The target is a DUF1858 domain-containing protein from Aquificota, possibly a single domain of it.

Target sequence: MKGIELKTTIQQVLRKYPFTQRFFSSKSMYCNICSCKKHETIFQAAINYGHDPETFLKELKEFIKNNEKS

Starting minibinder: DFEEVARLLEEMIEIINATGPERERLRRRLREARRRRSRRSLLRLLRALSRFYNRHRSDFEGDPRKRRAFRSLFRRASEALIELLEAAAAAS

The two are predicted to dock like this:
Amino acid sequence: MKGIELKTTIQQVLRKYPFTQRFFSSKSMYCNICSCKKHETIFQAAINYGHDPETFLKELKEFIKNNEKS
Amino acid sequence: DFEEVARLLEEMIEIINATGPERERLRRRLREARRRRSRRSLLRLLRALSRFYNRHRSDFEGDPRKRRAFRSLFRRASEALIELLEAAAAAS
């Protein structure tokens, strides 16, 4: 998952990998502090959702890897 | 920059509706993070403040200016903290 980092925005991820909408939905991503904004980064989303940012990024990358060709 | 993140967190601590003891605890943790230059402590504080916001969401829903101020500070602090953490990783 090249170009996906903690400072990558949720909008950028969804643009590049539209199917990741399912990953975020499965995490019950709700509009808390910043989750509804287009500029929310992966880092911000992880913190807002209560996850460790590195772990959240790893899970997102694995989801993309598993779904990219199917 | 470490001090930029610390300053933003300090402002967040001051605008929340925490009890006196809760606020003092957060202030103490920030002072300790500054003294030790601990980036991890800044991250833990940011996470604690996010958790506080979520637990007291109805208070923020009833005060739109405070909610907007808190959300702005959170965004700025998280952006600055990412840069700080990335700079540390690059130096290794």

All structures and effects described here are computed, and none has been confirmed by experiment.

## Mutant 1

What does Arg47Lys/Glu79Lys do to the binder? Arg47, on helix 3, rests against the target's Ile47, while Glu79, on helix 4, only grazes the target's Gln44.

Predicted binding is reduced, and the parent sequence stays. The mutant cannot be placed reliably, so its contacts are unknown and neither lysine can be singled out.

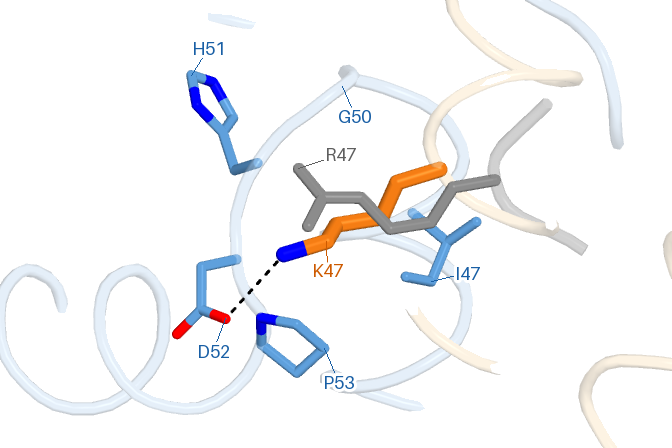
Arg47Lys near the target's Ile47, Gly50 and His51, with the old side chain gray, the new one orange and target residues blue. Throughout, dashed lines are the polar contacts of just the one model drawn; the text goes by what most predictions agree on, which may be fewer bonds.

## Mutant 2

How does Asn54His/Arg71Leu fare? The binder's Asn54 hydrogen-bonds to the backbone of target Asn48, and its Arg71 lies near the similarly charged target Lys37.

The mutant comes out behind in the prediction, with no dependable placement. Removing a possible repulsion is not enough here, and the cost could lie with either edit.

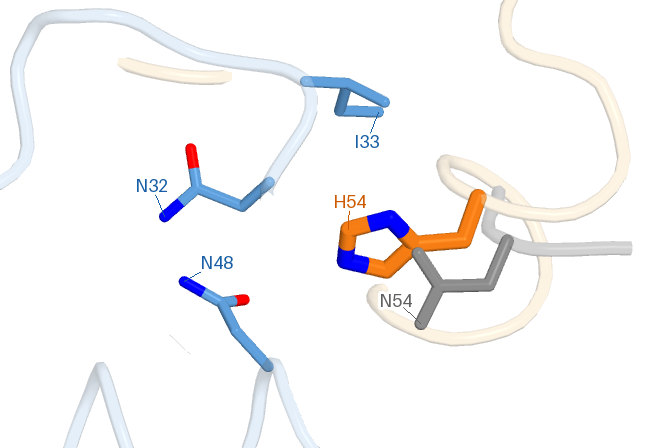
Asn54His with the target's Asn32, Ile33 and Asn48.

## Mutant 3

What follows from Leu43Tyr/Leu46Lys/Arg71Gln/Leu81Ile? Binder Leu43 and Leu81 lie against the target's Phe43, Leu46 against its Ile47, and Arg71 near its Lys37.

Predicted affinity falls sharply, and no clear binding arrangement emerges. Three nonpolar contacts change at once. A charged lysine facing the target's Ile47 is one plausible cause, since burying a charge is costly.

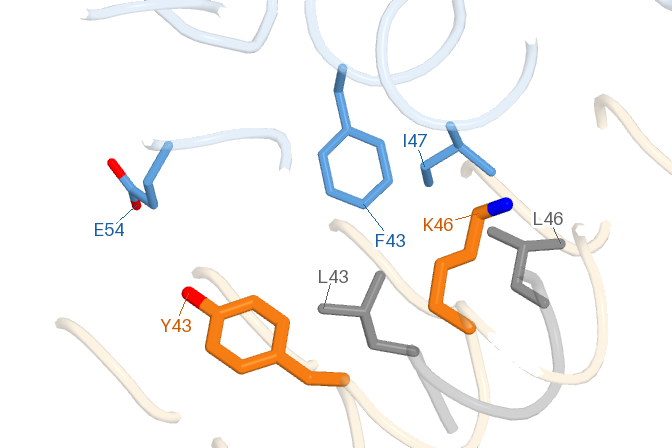
Leu43Tyr and Leu46Lys overlaid on the parent's pose, beside target Phe43, Ile47 and Glu54.

## Mutant 4

Where does Phe74Met/Leu85Tyr lead? On the binder's helix 4, Phe74 covers target Gln44 and Ile47, and Leu85 touches target Phe43.

The pair is predicted to be harmful, and the binder's position becomes uncertain. Flexible methionine may not replace a flat ring, or tyrosine may be too bulky for the leucine's place.

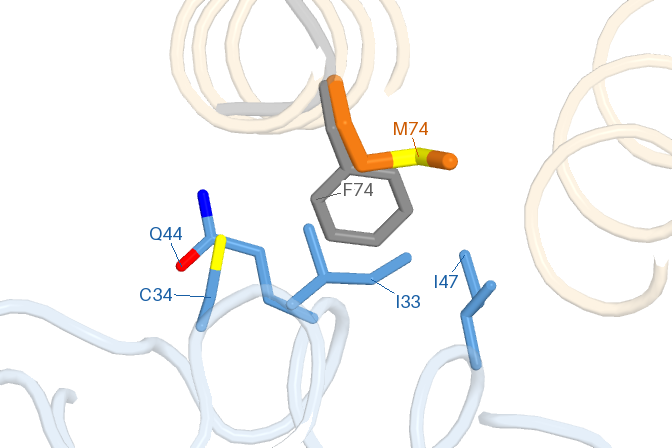
Phe74Met overlaid on the parent's pose, near target Ile33, Cys34, Gln44 and Ile47.

## Mutant 5

What is the effect of Asp1Met/Asn17Leu/Leu43Val? The binder's Asp1 and Asn17 sit in loops with no lasting target contact, while Leu43 leans on target Phe43.

Predicted binding is improved, and this mutant becomes the parent sequence. Val43 now meets target Pro53, and the loop residues still make no steady contact. The gain comes despite the loss of binder Asn54's hydrogen bond to target Asn48, Ser78's to target Gln44, and Glu86's salt bridge with target Lys7. The shorter valine may let the binder settle differently, though the loop edits could also contribute.

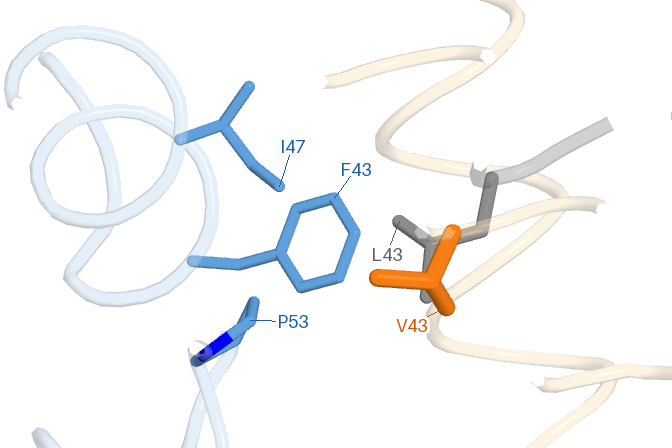
Leu43Val with the target's Phe43, Ile47 and Pro53.

## Mutant 6

How does the binder respond to Arg39Ile/Leu46Phe/Arg47Ala/Arg71Leu? Leu46 now touches target Phe43 and Ile47. Arg47 lies along target Ile47 and hydrogen-bonds to the backbone of target Gly50. Arg39 and Arg71 have no regular partner.

Predicted affinity falls, so the edits are dropped. Phe46 keeps both contacts, but Ala47 cannot make the hydrogen bond. The binder shifts, its Phe74 leaving target Ile47 and Asn48 and its Ser78 leaving target Gln44. This loosening of helix 4 may explain the decline.

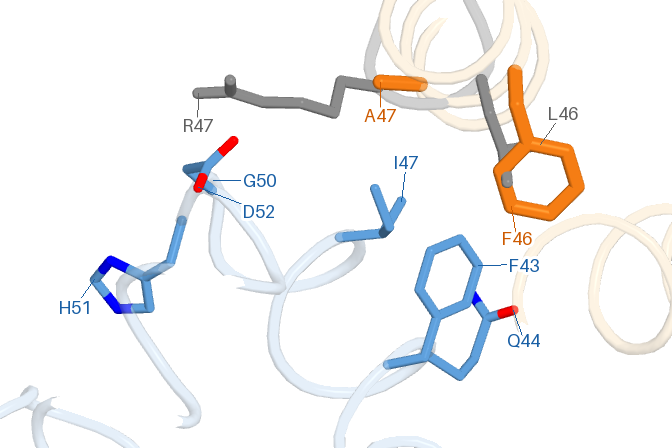
Leu46Phe and Arg47Ala beside target Phe43, Ile47 and Gly50.

## Mutant 7

What happens with Ser50Tyr/Arg71Lys/Arg75Leu? Binder Ser50 hydrogen-bonds to target Asn48, Arg75 brushes target Gln44, and Arg71 has no steady contact.

Predicted binding is reduced, leaving the parent sequence in place. Tyr50 presses against target Ile47 and Asn48 without the hydrogen bond, and binder Phe74 loses touch with Asn48. Lys71 and Leu75 add no contacts. The large ring may crowd a spot that suits serine.

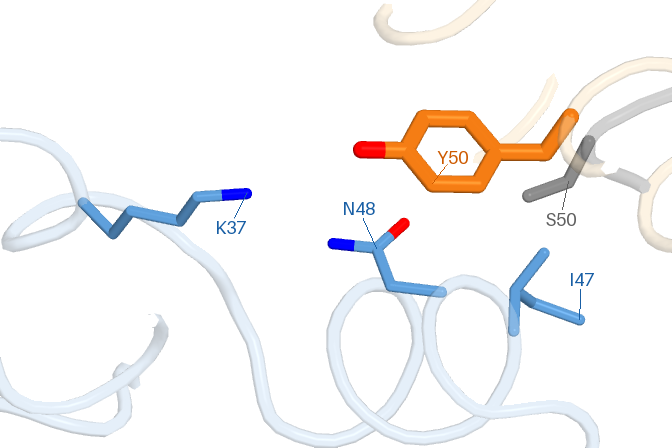
Ser50Tyr with the target's Lys37, Ile47 and Asn48.

## Mutant 8

What comes of Asn54His/Arg75Asp? At this stage binder Asn54 only skims target Asn48, as Arg75 does target Gln44.

The mutant comes out ahead in the prediction and is the new parent sequence. His54 rests against target Asn48, and Asp75 hydrogen-bonds to target Gln44, whose amide can donate to a carboxylate. Two marginal contacts become firmer, which probably explains the gain. Asn54His also appeared in mutant 2, so its value may depend on the accompanying edit or the background.

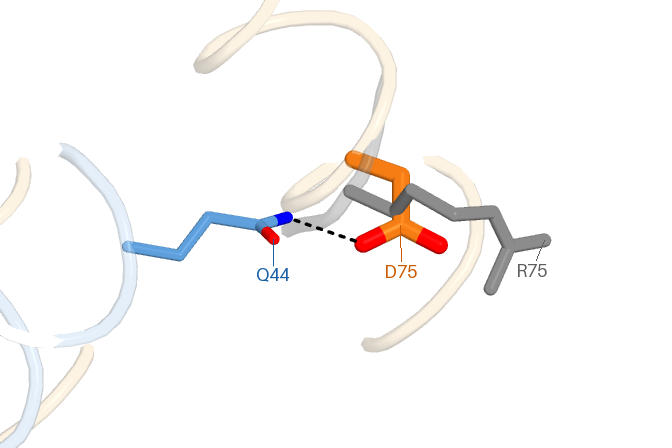
Arg75Asp beside the target's Gln44.

## Mutant 9

How does Phe74Leu/Ser78Asn affect helix 4? Binder Phe74 lies over target Gln44 and Ile47, and Ser78 sits against target Phe43 and Gln44.

These edits are predicted to be very harmful, and no trustworthy complex results. Leucine offers less surface than phenylalanine, while asparagine needs more room than serine. Either could spoil a close fit around the target's Gln44.

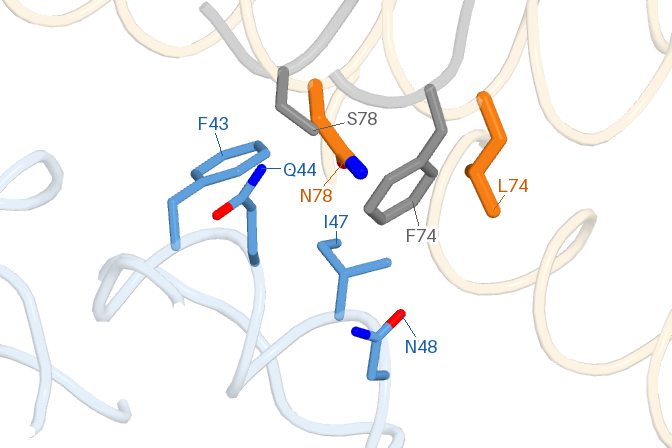
Ser78Asn and Phe74Leu with target Phe43, Gln44, Ile47 and Asn48.

## Mutant 10

What does Ser50Tyr/Leu81Val/Glu86Pro bring? Binder Ser50 bonds to target Asn48, Leu81 touches target Phe43, and Glu86 sits near another acid, target Glu5.

Predicted affinity drops steeply, and the binder finds no convincing position. Proline lacks the backbone hydrogen that a helix needs and may distort helix 4, adding to any cost of the other two edits.

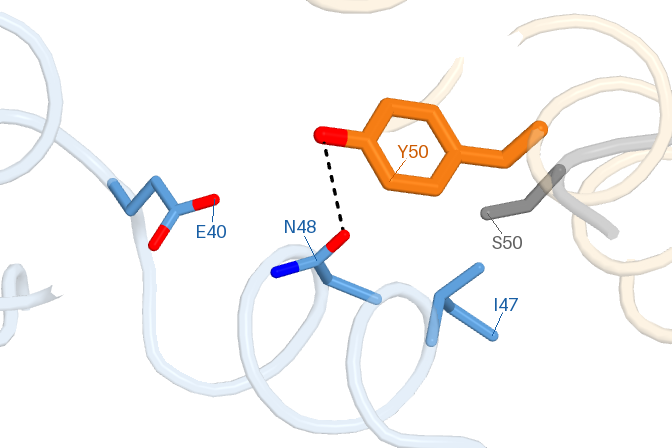
Ser50Tyr near the target's Glu40, Ile47 and Asn48.

## Mutant 11

What does Val5Ala/Glu24Arg change? Binder Val5, on helix 1, and Glu24, on helix 2, have no steady contact with the target.

Predicted binding is improved, and both edits join the parent sequence. Neither new residue engages the target, so contacts do not explain the result. Alanine favors helices more than valine does, which might help the fold.

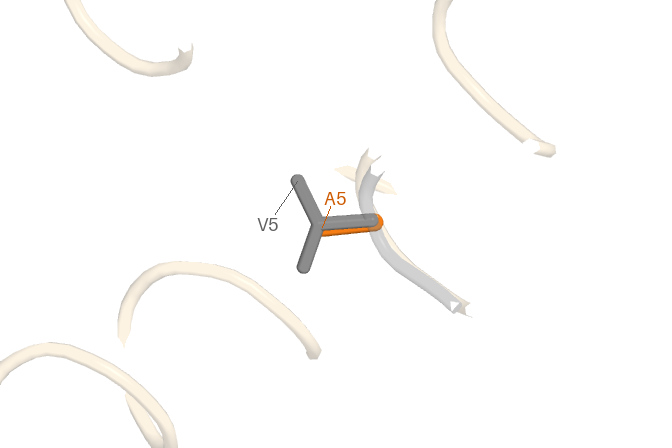
Val5Ala, with no target residue close enough to show.

## Mutant 12

How does Leu81Val/Glu86Met perform? Binder Leu81 meets target Phe43, and Glu86 remains close to the like charge of target Glu5.

It comes out behind in the prediction and is set aside. Val81 still reaches target Phe43 and Met86 grazes target Glu5, but binder Leu46 loses contact with target Ile47. The shorter valine may alter the nonpolar packing enough to outweigh any relief from repulsion.

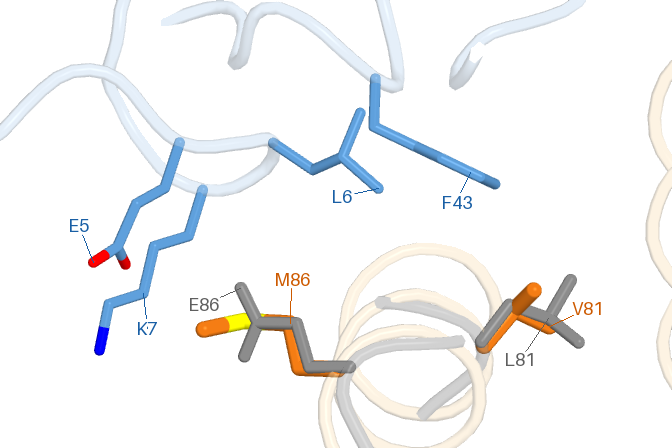
Glu86Met and Leu81Val with target Glu5, Leu6, Lys7 and Phe43.

## Mutant 13

What results from Ser50Tyr/Leu85His? Binder Ser50 hydrogen-bonds to target Asn48, and Leu85 nestles among target Leu6, Phe43 and Glu54.

Predicted binding is greatly reduced, although several contacts appear. Tyr50 touches target Ile47 and Asn48 and hydrogen-bonds to the latter. His85 keeps target Leu6 and Glu54, bonding to Glu54, but loses Phe43. Binder Arg39 gains a salt bridge with target Glu54, and Val43 reaches target Phe43. Exposed polar bonds compete with water and may not repay the lost leucine packing, while Tyr50 may carry its own cost.

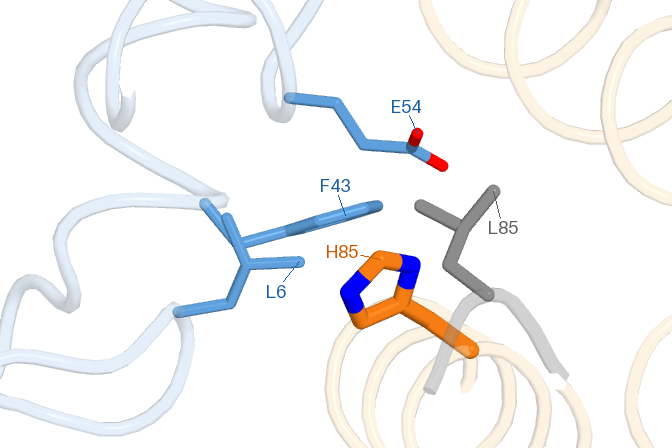
Leu85His with the target's Leu6, Phe43 and Glu54.

## Mutant 14

What is the effect of Leu46Phe/Arg47Ile? Binder Leu46 touches target Phe43 and Ile47, while Arg47 contacts target Ile47 and bonds to the backbone of target Gly50.

Predicted binding is essentially unchanged, and the parent sequence is kept. Phe46 preserves both contacts, and the binder's new Ile47 lies against target Ile47 and Gly50. Nonpolar contact may compensate for the missing hydrogen bond. The result also suggests that Phe46 alone does not explain mutant 6.

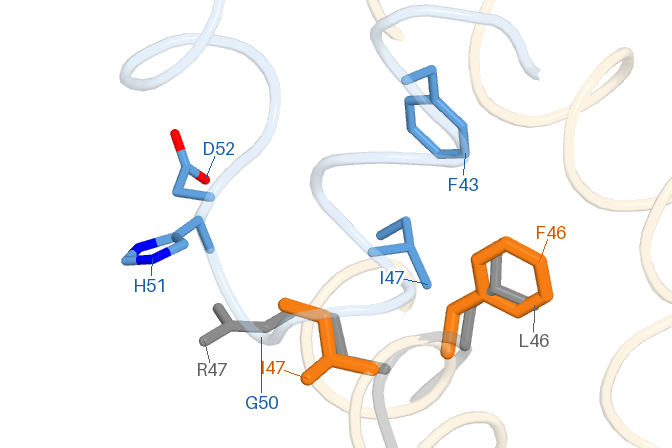
Arg47Ile and Leu46Phe beside target Phe43, Ile47 and Gly50.

## Mutant 15

How does Val43Met/Arg47Pro/Arg71His turn out? Binder Val43 touches target Pro53, Arg47 engages target Ile47 and Gly50, and Arg71 has no consistent partner.

Predicted affinity falls a long way, and the complex is left unresolved. Proline within helix 3 is a likely culprit, though the longer methionine may also fit poorly.

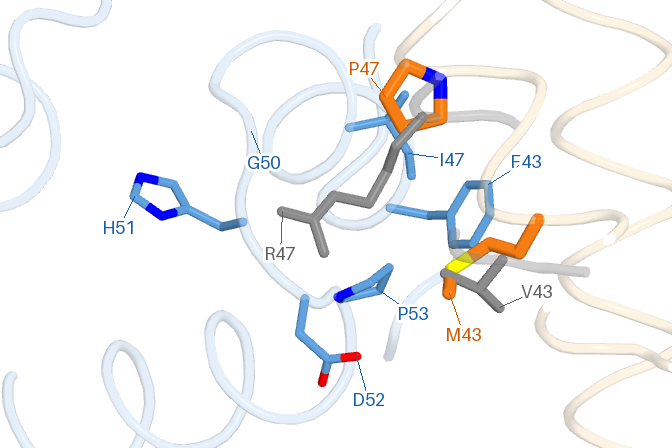
Val43Met and Arg47Pro near target Phe43, Ile47, Gly50 and Pro53.

## Mutant 16

What follows from Phe74Met/Leu81Phe/Leu85Gln? Binder Phe74 covers target Gln44 and Ile47. Leu81 and Leu85 both meet target Phe43, and Leu85 also touches target Leu6 and Glu54.

The mutant lands far behind in the prediction, without a reliable placement. Losing one ring, adding another and introducing a polar amide probably disrupts the nonpolar face of helix 4.

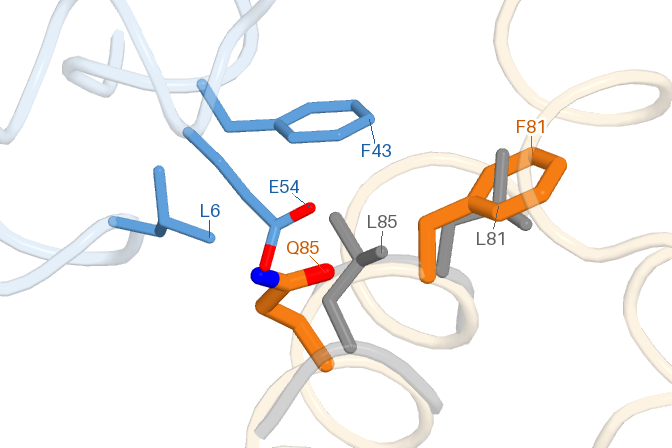
Leu85Gln and Leu81Phe overlaid on the parent's pose, beside target Leu6, Phe43 and Glu54.

## Mutant 17

What does Glu11Arg/Arg51Ala/Ser72Arg/Ala80Ile do? These binder positions lie on helices 1, 3 and 4, and none holds a steady target contact.

The set is predicted to be helpful and passes into the parent sequence. The new residues make no steady contacts either, but binder Val43 gains target Phe43, and Arg47 gains target His51. An indirect adjustment of helix 3 seems plausible, with no single edit identifiable as the cause.

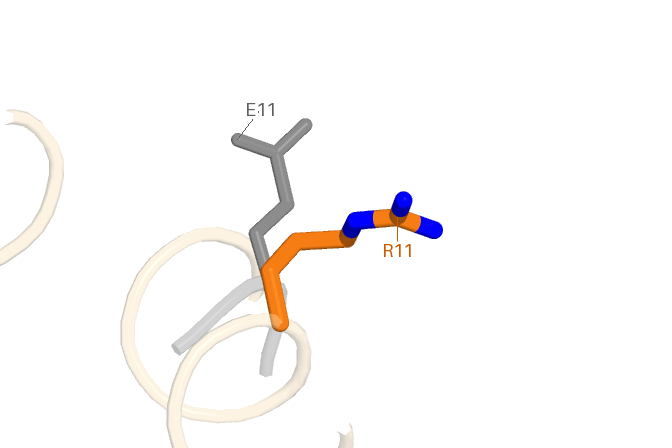
Glu11Arg, with no target residue near enough to draw.

## Mutant 18

Where does Leu46Tyr/Leu81His/Leu85Ile/Glu86Asn leave the binder? All three leucines touch target Phe43, with Leu46 also on target Ile47 and Leu85 on target Leu6 and Glu54. Glu86 neighbors target Glu5.

Predicted binding is severely reduced, and no credible arrangement is found. Two polar rings and a differently branched side chain probably fit poorly around the target's Phe43.

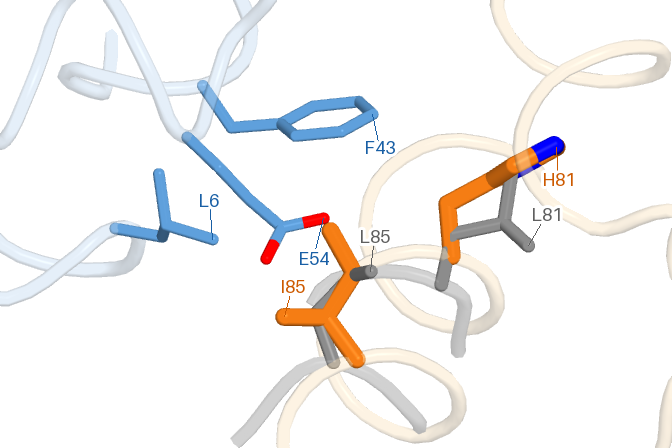
Leu85Ile and Leu81His with target Leu6, Phe43 and Glu54.

## Mutant 19

How does Glu61Asp/Gly62Ala compare? Both binder positions are on helix 3 and lack a lasting target contact.

The edits are predicted to be harmless but bring no clear gain, so they are not kept. The new residues also stay off the target, which fits the neutral result.

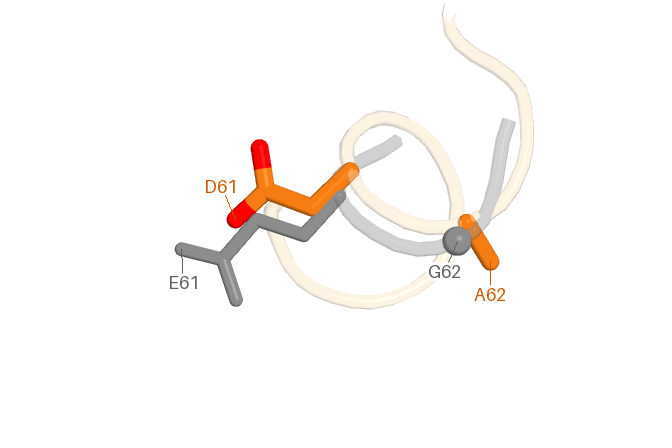
Glu61Asp and Gly62Ala, with no target residue close enough to show.

## What the predictions favor

The best design is mutant 17, which also carries the edits of mutants 5, 8 and 11. Its predicted binding is far better than that of the starting minibinder, and its interface is modelled with confidence.

Final sequence: MFEEAARLLERMIEIILATGPERRRLRRRLREARRRRSRRSLVRLLRALSAFYHRHRSDFEGDPRKRRAFRRLFDRASEILIELLEAAAAAS

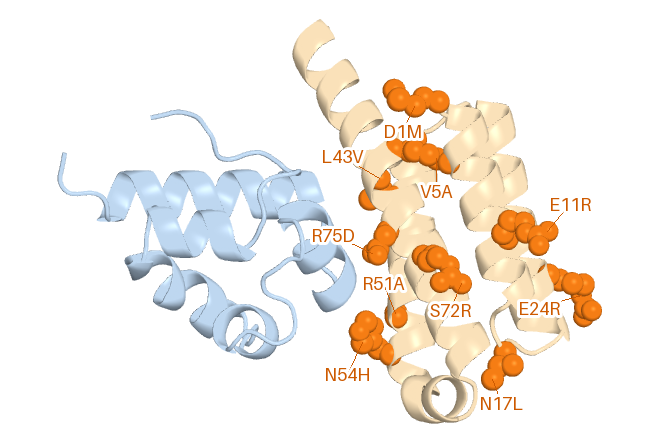
The final complex, with the target pale blue, the binder pale orange and side chains that differ from the start as orange spheres.

The predictions favor nonpolar cover for the target's Phe43 and Ile47, supplied by helices 3 and 4. Binder Leu46, Leu81, Ile82 and Leu85 surround target Phe43, and the small Val43 bridges it and target Pro53. Ile82 and Leu85 also reach target Leu6. Binder Phe74 spreads its ring across target Gln44, Ile47 and Asn48, with the compact Ser78 nearby. Positions 46 and 47 allow some freedom, accepting phenylalanine and isoleucine together.

Around this patch, the favored design uses polar side chains: Ser50 and His54 at target Asn48, Asp75 at target Gln44, Arg47 at the backbone of target Gly50, and Arg40 in a salt bridge with target Glu54.

The predictions argue against proline in the contact helices, tyrosine at binder position 50, and replacing Phe74, Leu81 or Leu85, especially with polar residues, although these edits were always tested alongside others. Every mutant that replaces binder Arg71 or Glu86 also falls behind, so removing a nearby like charge is no sure gain. Keeping the nonpolar patch intact appears to matter more than adding polar bonds.